# Substitutions in an antibody Fv against a MoaD/ThiS family protein

The target was a MoaD/ThiS family protein from Thermoprotei: MLSSTARRKSLIEILVLPDRVKHKINTDKIKVKELVERIKGDLESLAILVNGKLVEDPDSTIEKRDKVVVIRQATGGI

The starting Fv, numbered sequentially along each chain, was: VH: EVQLQESGPSLVKPSQTLSLTCSVTGDSLEYVYDNWIRKFPGNKLEYMGYINYRGSIYYNPSLESRISITRDTSKNQYYLQLNSVTTEDTATYFCARADVIDGNRYWGQGTTLTVSS VL: QAVVTQESALTTSPGETVTLTCRSSTGAVTAGHFPNWVQEKPDHLFTGLIGGMLERVPGVPARFSGSLIGDKAALTITGAQTEDEAIYFCALSYDSDLVFGGGTKLTVL

Structure prediction before any mutation:
Amino acid sequence: MLSSTARRKSLIEILVLPDRVKHKINTDKIKVKELVERIKGDLESLAILVNGKLVEDPDSTIEKRDKVVVIRQATGGI
Amino acid sequence: EVQLQESGPSLVKPSQTLSLTCSVTGDSLEYVYDNWIRKFPGNKLEYMGYINYRGSIYYNPSLESRISITRDTSKNQYYLQLNSVTTEDTATYFCARADVIDGNRYWGQGTTLTVSS
Amino acid sequence: QAVVTQESALTTSPGETVTLTCRSSTGAVTAGHFPNWVQEKPDHLFTGLIGGMLERVPGVPARFSGSLIGDKAALTITGAQTEDEAIYFCALSYDSDLVFGGGTKLTVL
Repeated sequence: MLSSTARRKSLIEILVLPDRVKHKINTDKIKVKELVERIKGDLESLAILVNGKLVEDPDSTIEKRDKVVVIRQATGGI
Repeated sequence: EVQLQESGPSLVKPSQTLSLTCSVTGDSLEYVYDNWIRKFPGNKLEYMGYINYRGSIYYNPSLESRISITRDTSKNQYYLQLNSVTTEDTATYFCARADVIDGNRYWGQGTTLTVSS
Repeated sequence: QAVVTQESALTTSPGETVTLTCRSSTGAVTAGHFPNWVQEKPDHLFTGLIGGMLERVPGVPARFSGSLIGDKAALTITGAQTEDEAIYFCALSYDSDLVFGGGTKLTVL
């Protein structure tokens, strides 16, 4: 009966590469542009993968349980 | 194995347009940055610009009036055009690809262009 | 235009640790300059070593590392090997404008 009350609120988890930094956003949904603001990024300098697929539309919605990977980019990818 | 190969003329006259092709083999064309870099006599490198997977283009401001970078994703090729060349454009031209997903970087072996009357 | 300055030449021996530096004419080099490093071997064989987030490019030996030291970017080779004899270029980004240094010729004797 002392089971932990399992984490109830679903989180959107974001892995940022190449640093391998993880972020968690406590929400059911977030738009790509809002995600970018939360991680203090710039959409032009990021590649955003949702469930393995690149997402370019800043108005696209990311939902809980989506696997989100954000890849930071330098000039020319160099 | 990914390979990049530059091709184009080795000699161009002043005032002409230089056109180079970078042909890429051994990968699938997805999320990349495709770059042009040149190396002058005397071993100085100059970054010329890129075109990326979004179709976004960056040009070195010193070349902006003369440079064009384009691509053909169906052929896995990208191109450099440099207008109104002078002897100062004599250099070895390299194409270079950066894979956004894997972090891999690839360089061609370069092609030498001489601008001479 | 900003000038990126590197040592013109350095000499080291197998097994030694050597550090190459990269300086900006505009002031201290920061993470916002995205310092990156490439290696050139004969004949025009370029290999990316350290990307602009100071990450080692996949496949590059672990003896290569990039860092910021003082006001400069640095490439450190921990335990240099004879095959590391090459020219090493750094590049710094200034508002998306990528500027190469003059290169450092590393000799391993």

All structures and outcomes below were computed, and none was checked by experiment.

## 1. Heavy R105V and light G32R

With heavy R105V and light G32R, the modelled interaction got much stronger. Heavy Arg105 had hydrogen-bonded to the backbone of target Gly77 and rested against target Ile78. Valine kept only the Ile78 contact, a natural pairing of nonpolar side chains. Light Arg32 reached target Arg72 despite their like charges, where glycine had made no lasting contact, and light Ser93 and Asp95 gained hydrogen bonds to target Thr75. Either substitution could have driven the gain, and this mutant became the parent.

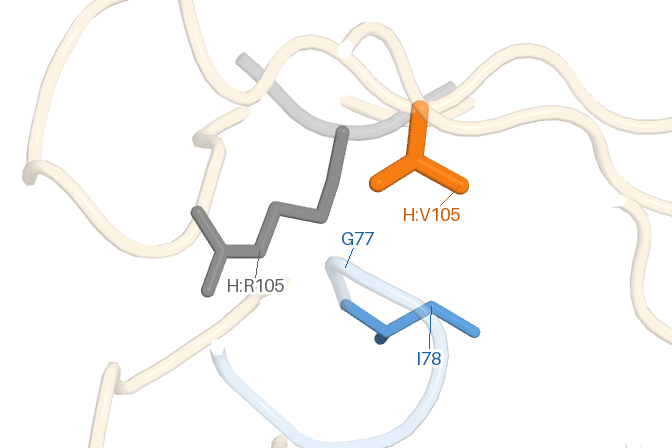
Heavy R105V beside target Gly77 and Ile78, with the old side chain gray, the new one orange and target residues blue. Dashes in these pictures mark polar contacts in a single prediction; the discussion ignores those that don't recur across predictions.

## 2. Heavy N35D and heavy Y53D

The mutant carrying heavy N35D and Y53D was a far poorer predicted binder. In the parent, heavy Asn35 hydrogen-bonded to the backbone of target Gly76, while heavy Tyr53 grazed target Leu46, Leu54 and Glu56. Aspartate lacks asparagine's hydrogen-bond donor and might be repelled near Glu56. The mutant could not be placed reliably, however, so these explanations remained guesses.

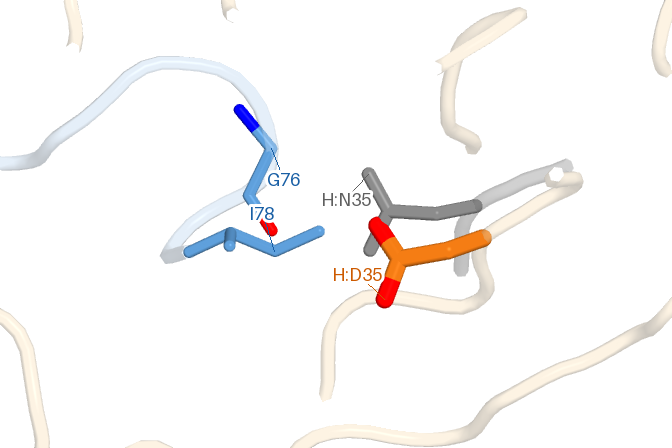
Heavy N35D, with the mutant laid onto the parent's pose, near target Gly76 and Ile78.

## 3. Heavy Y31R and light F34L

Heavy Y31R with light F34L made predicted binding much weaker. Heavy position 31 traded contact with target Leu54 for a salt bridge to target Glu56. Light Leu34 touched the same residues as phenylalanine had, but heavy Tyr33 lost its packing against target Gln73 and Gly77. The new charge pair may have been poor compensation for lost aromatic packing.

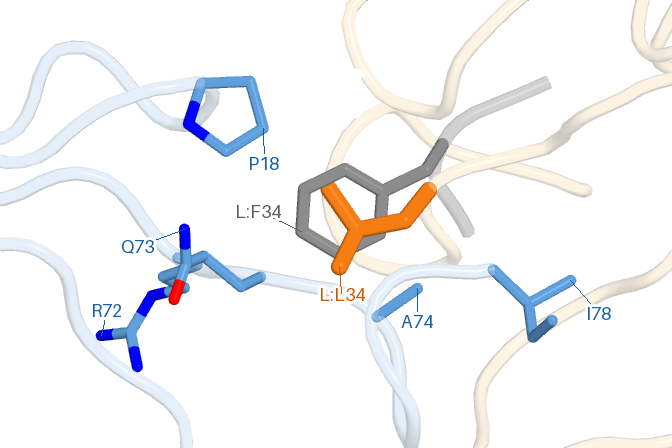
Light F34L among target Pro18, Arg72, Gln73, Ala74 and Ile78.

## 4. Heavy I101S and light N36S

After heavy I101S and light N36S, the Fv was predicted to bind more weakly. Heavy Ile101 had leaned on Leu49 in a target strand, and serine found no steady partner there. Light Ser36 only brushed target Ile78, against which asparagine had packed. Both serines were probably too small to cover these hydrophobic residues.

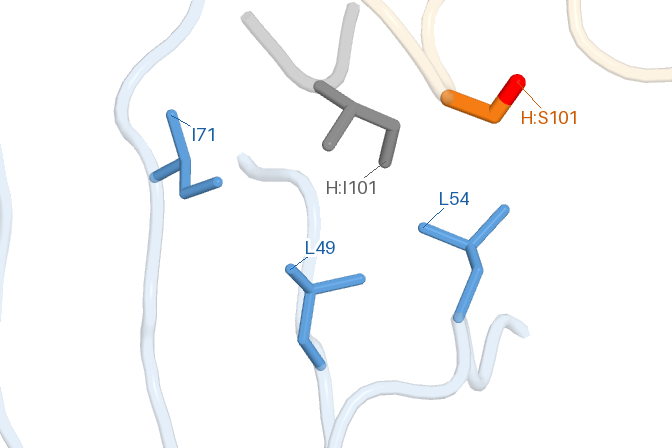
Heavy I101S near target Leu49, Leu54 and Ile71.

## 5. Light F34G and light S93G

The modelled interaction weakened with light F34G and S93G. Light Phe34 had lain against target Pro18, Arg72, Gln73 and Ala74, whereas glycine merely skimmed target Ile78. Replacing light Ser93 removed its hydrogen bonding to target Thr75 and its contact with Ala74. Without these side chains, the light chain likely gave less support to the target's C-terminal tail.

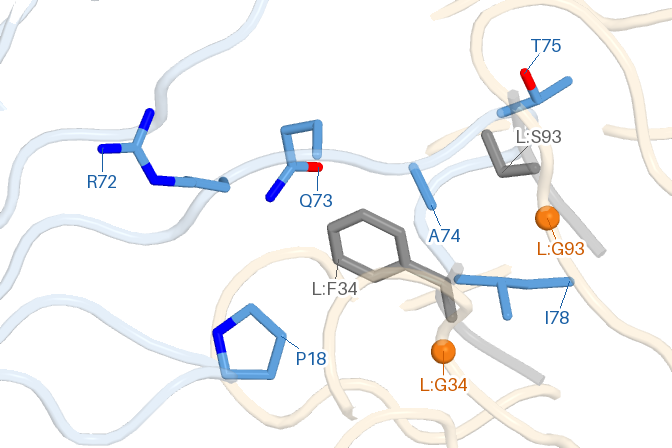
Light F34G and S93G with target Pro18, Arg72, Gln73, Ala74, Thr75 and Ile78.

## 6. Heavy Y50R and light L98W

Combining heavy Y50R and light L98W gave a much poorer predicted binder. Heavy Arg50 kept tyrosine's contact with target Gly76 and added a hydrogen bond to the Thr75 backbone. Light Trp98 touched target Ala74, Gly76 and Ile78, where leucine had touched Thr75 and Ile78. Meanwhile, heavy Tyr33 and Asn35 lost their hold on Gly76, suggesting that the large newcomers displaced the tail.

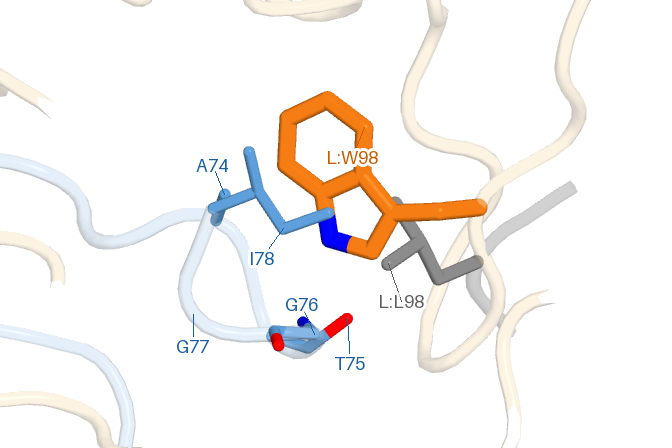
Light L98W beside target Ala74 through Ile78.

## 7. Heavy G103Q and light L98T

Predicted binding was stronger with heavy G103Q and light L98T. Heavy Gly103 had hardly reached the target, but glutamine hydrogen-bonded to target Gln73. Light position 98 exchanged leucine's packing against target Thr75 and Ile78 for hydrogen bonds to the backbone of Gly76 and Ile78.

A glycine-rich tail leaves its backbone accessible, which may suit a small polar partner such as threonine. Heavy Tyr33 and Asn35 again let go of target Gly76, but here heavy Ile37 and Tyr47 closed against target Ile78. Both substitutions were carried forward.

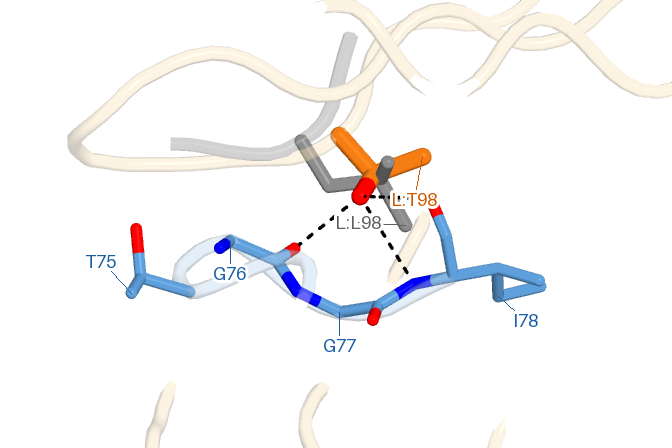
Light L98T beside target Thr75, Gly76, Gly77 and Ile78.

## 8. Heavy R54E and light S96P

The heavy R54E, light S96P mutant was predicted to bind far more weakly. Heavy Arg54 had hydrogen-bonded to the backbone of target Leu43 and Leu46, while light Ser96 scarcely met target Gly76. Glutamate cannot donate such bonds and would bring negative charge near target Glu44 and Glu56, and proline could have strained the light-chain loop. No trustworthy pose emerged to test either idea.

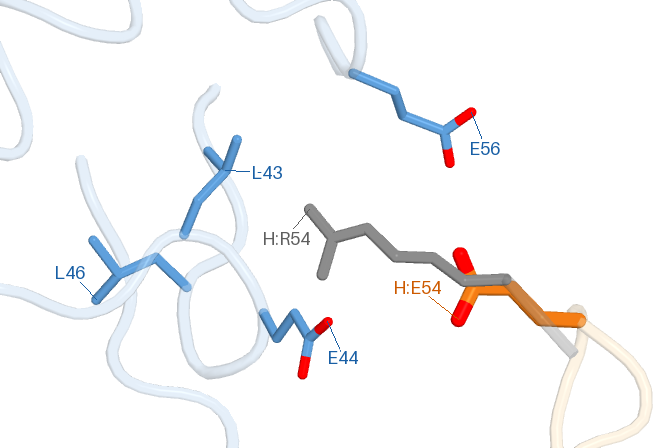
Heavy R54E near target Leu43, Glu44, Leu46 and Glu56.

## 9. Light F34S and light S96L

Light F34S and S96L left the modelled interaction much weaker. Light Ser34 made only glancing contacts in place of the ring's packing against target Pro18 and Arg72 through Ala74. Light Leu96, like the serine before it, stayed marginal. Heavy Val100 and Gln103 also lost their hydrogen bonds to target Gln73, so the disturbance appeared to spread across the site.

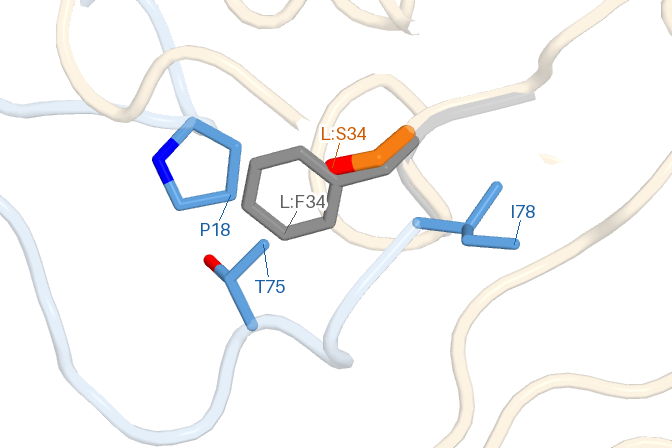
Light F34S, with the parent laid onto the mutant's pose, near target Pro18, Thr75 and Ile78.

## 10. Heavy Y53D and light F34W

Predicted binding was far weaker for heavy Y53D paired with light F34W. In this parent, heavy Tyr53 rested on target Leu54 and Glu56. Aspartate held neither, and neighbouring heavy Arg54 lost its bonds to the target backbone. Light Trp34 kept phenylalanine's contacts except target Gln73. Y53D had also featured in mutant 2, hinting that an acid was unwelcome here, although neither mutant isolated it.

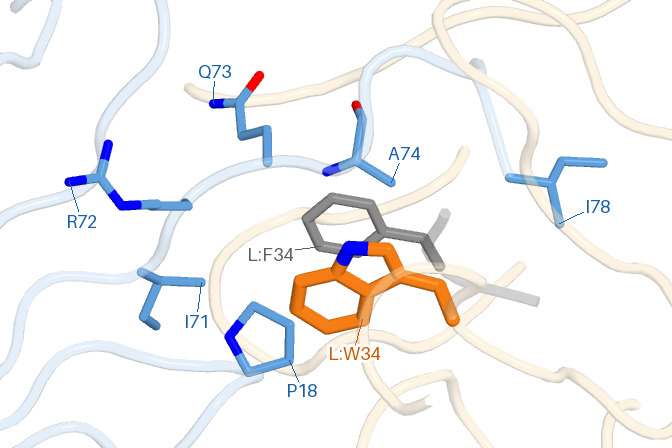
Light F34W among target Pro18, Ile71 through Ala74, and Ile78.

## 11. Light F34H and light D97N

With light F34H and D97N, the Fv was predicted to bind more tightly. Light His34 still lay against target Pro18 and Ala74 and now hydrogen-bonded to the backbone of target Arg72, plausibly because histidine combines a flat ring with polar nitrogens. Light position 97 only grazed target Gly76 before and after, but removing its charge may also have mattered. Elsewhere, heavy Arg54 gained a salt bridge to target Glu56, while light Arg32 lost its bridge to target Asp19. This mutant became the parent.

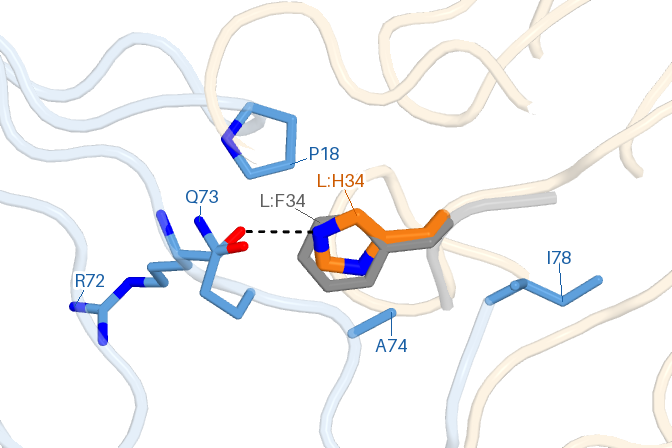
Light F34H among target Pro18, Arg72, Gln73, Ala74 and Ile78.

## 12. Heavy V100D and light Y94W

Heavy V100D plus light Y94W produced a far poorer predicted binder. Heavy Val100 had packed against target Gln73 and bonded to it through its own backbone, and the backbone of light Tyr94 had bonded to target Thr75. Burying a charge in valine's place could be costly, but the mutant's placement was too uncertain to reveal a cause.

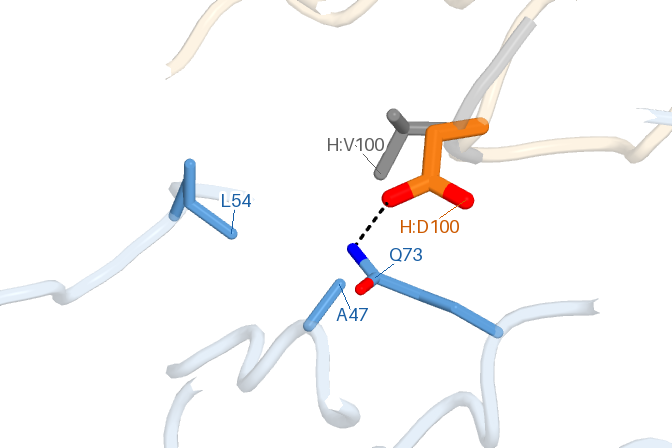
Heavy V100D near target Ala47, Leu54 and Gln73.

## 13. Light G52Y and light Y94W

The modelled interaction got weaker with light G52Y and Y94W. Light Gly52 had just brushed target Pro18, whereas tyrosine reached target Ala74 and Ile78 and bonded to the Ile78 backbone. The backbone bond from light position 94 shifted from target Thr75 to Gly76. Heavy Val100 and Gln103 lost their bonds to target Gln73, and light His34 left target Pro18. The added bulk may have gained contacts at the expense of more useful ones.

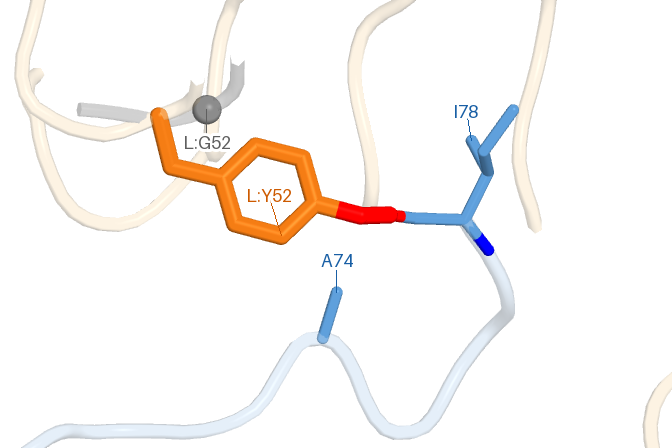
Light G52Y beside target Ala74 and Ile78.

## 14. Heavy Q103G and light T98L

Heavy Q103G and light T98L, which restored the starting residues, made predicted binding much weaker. Glycine gave up glutamine's contact with target Ile71 and its bond to Gln73. Leucine touched target Gly76 and Ile78 but lacked threonine's hydrogen bonds to them. This supported the value of the pair from mutant 7 without separating their contributions.

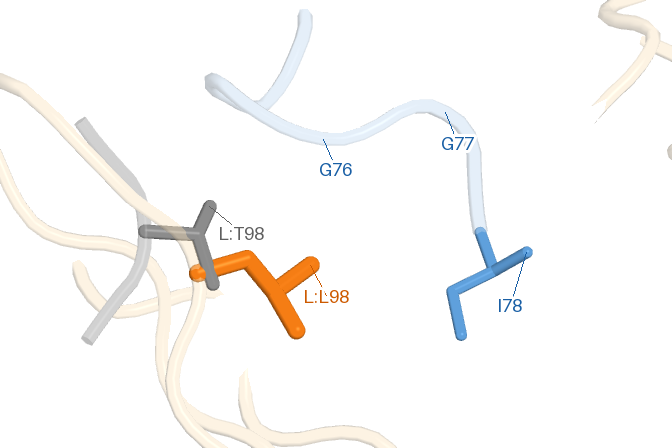
Light T98L beside target Gly76, Gly77 and Ile78.

## 15. Heavy Y58S and light Y94N

Predicted binding was essentially unchanged by heavy Y58S and light Y94N. Heavy Tyr58 had only a faint contact with target Gly76 to lose. Light Asn94 kept the bond to target Thr75, which came from the antibody's backbone and so presumably needed no ring. The salt bridge from heavy Arg54 to target Glu56 disappeared at little apparent cost. The parent was retained.

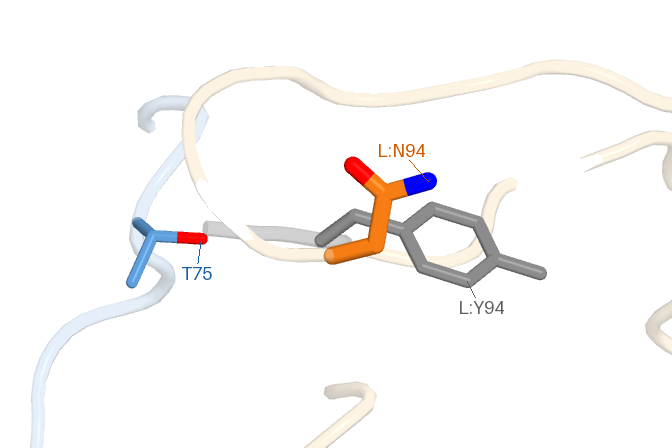
Light Y94N beside target Thr75.

## What the target wants from a binder

The best design was mutant 11, predicted to bind far more tightly than the start and modelled with a confident interface. It carried heavy G103Q and R105V with light G32R, F34H, D97N and L98T.

Its sequence was: VH: EVQLQESGPSLVKPSQTLSLTCSVTGDSLEYVYDNWIRKFPGNKLEYMGYINYRGSIYYNPSLESRISITRDTSKNQYYLQLNSVTTEDTATYFCARADVIDQNVYWGQGTTLTVSS VL: QAVVTQESALTTSPGETVTLTCRSSTGAVTARHHPNWVQEKPDHLFTGLIGGMLERVPGVPARFSGSLIGDKAALTITGAQTEDEAIYFCALSYDSNTVFGGGTKLTVL

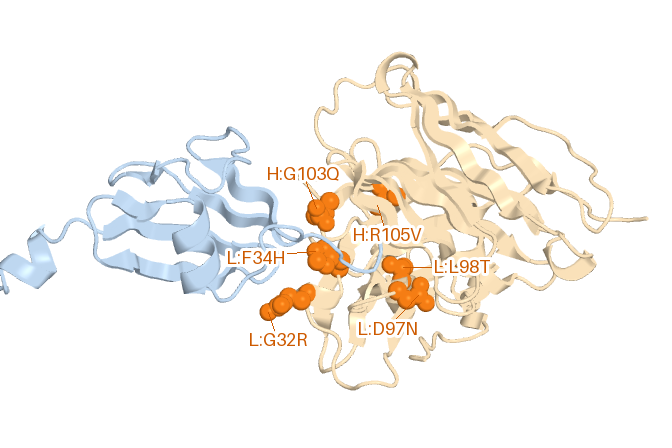
The final complex, with the target pale blue, the binder pale orange and side chains that differ from the start as orange spheres.

The predictions favored a binder that held the target's tail, Gln73 through Ile78, with modestly sized polar side chains. Heavy Gln103 and the backbone of heavy Val100 bonded to Gln73, while light Ser93 and Thr98 bonded to the tail's backbone. At light position 34, histidine offered both packing against target Pro18 and a bond to the Arg72 backbone. Mutants with leucine, glycine, serine or tryptophan there all fared worse than their phenylalanine parents.

Around this core, the models favored nonpolar or aromatic cover: heavy Val105 and Tyr47 on target Ile78, heavy Ile101 on target Leu49 and Ile71, and heavy Tyr31 on target Leu54. They also favored a hydrogen-bond donor, heavy Arg54, facing the target backbone around Leu43 to Leu46.

The predictions argued against acids at heavy positions 35, 53, 54 and 100, against trimming well-packed side chains, and against large rings at light positions 52 and 98. Because the substitutions came in pairs, each single-position preference remained an inference.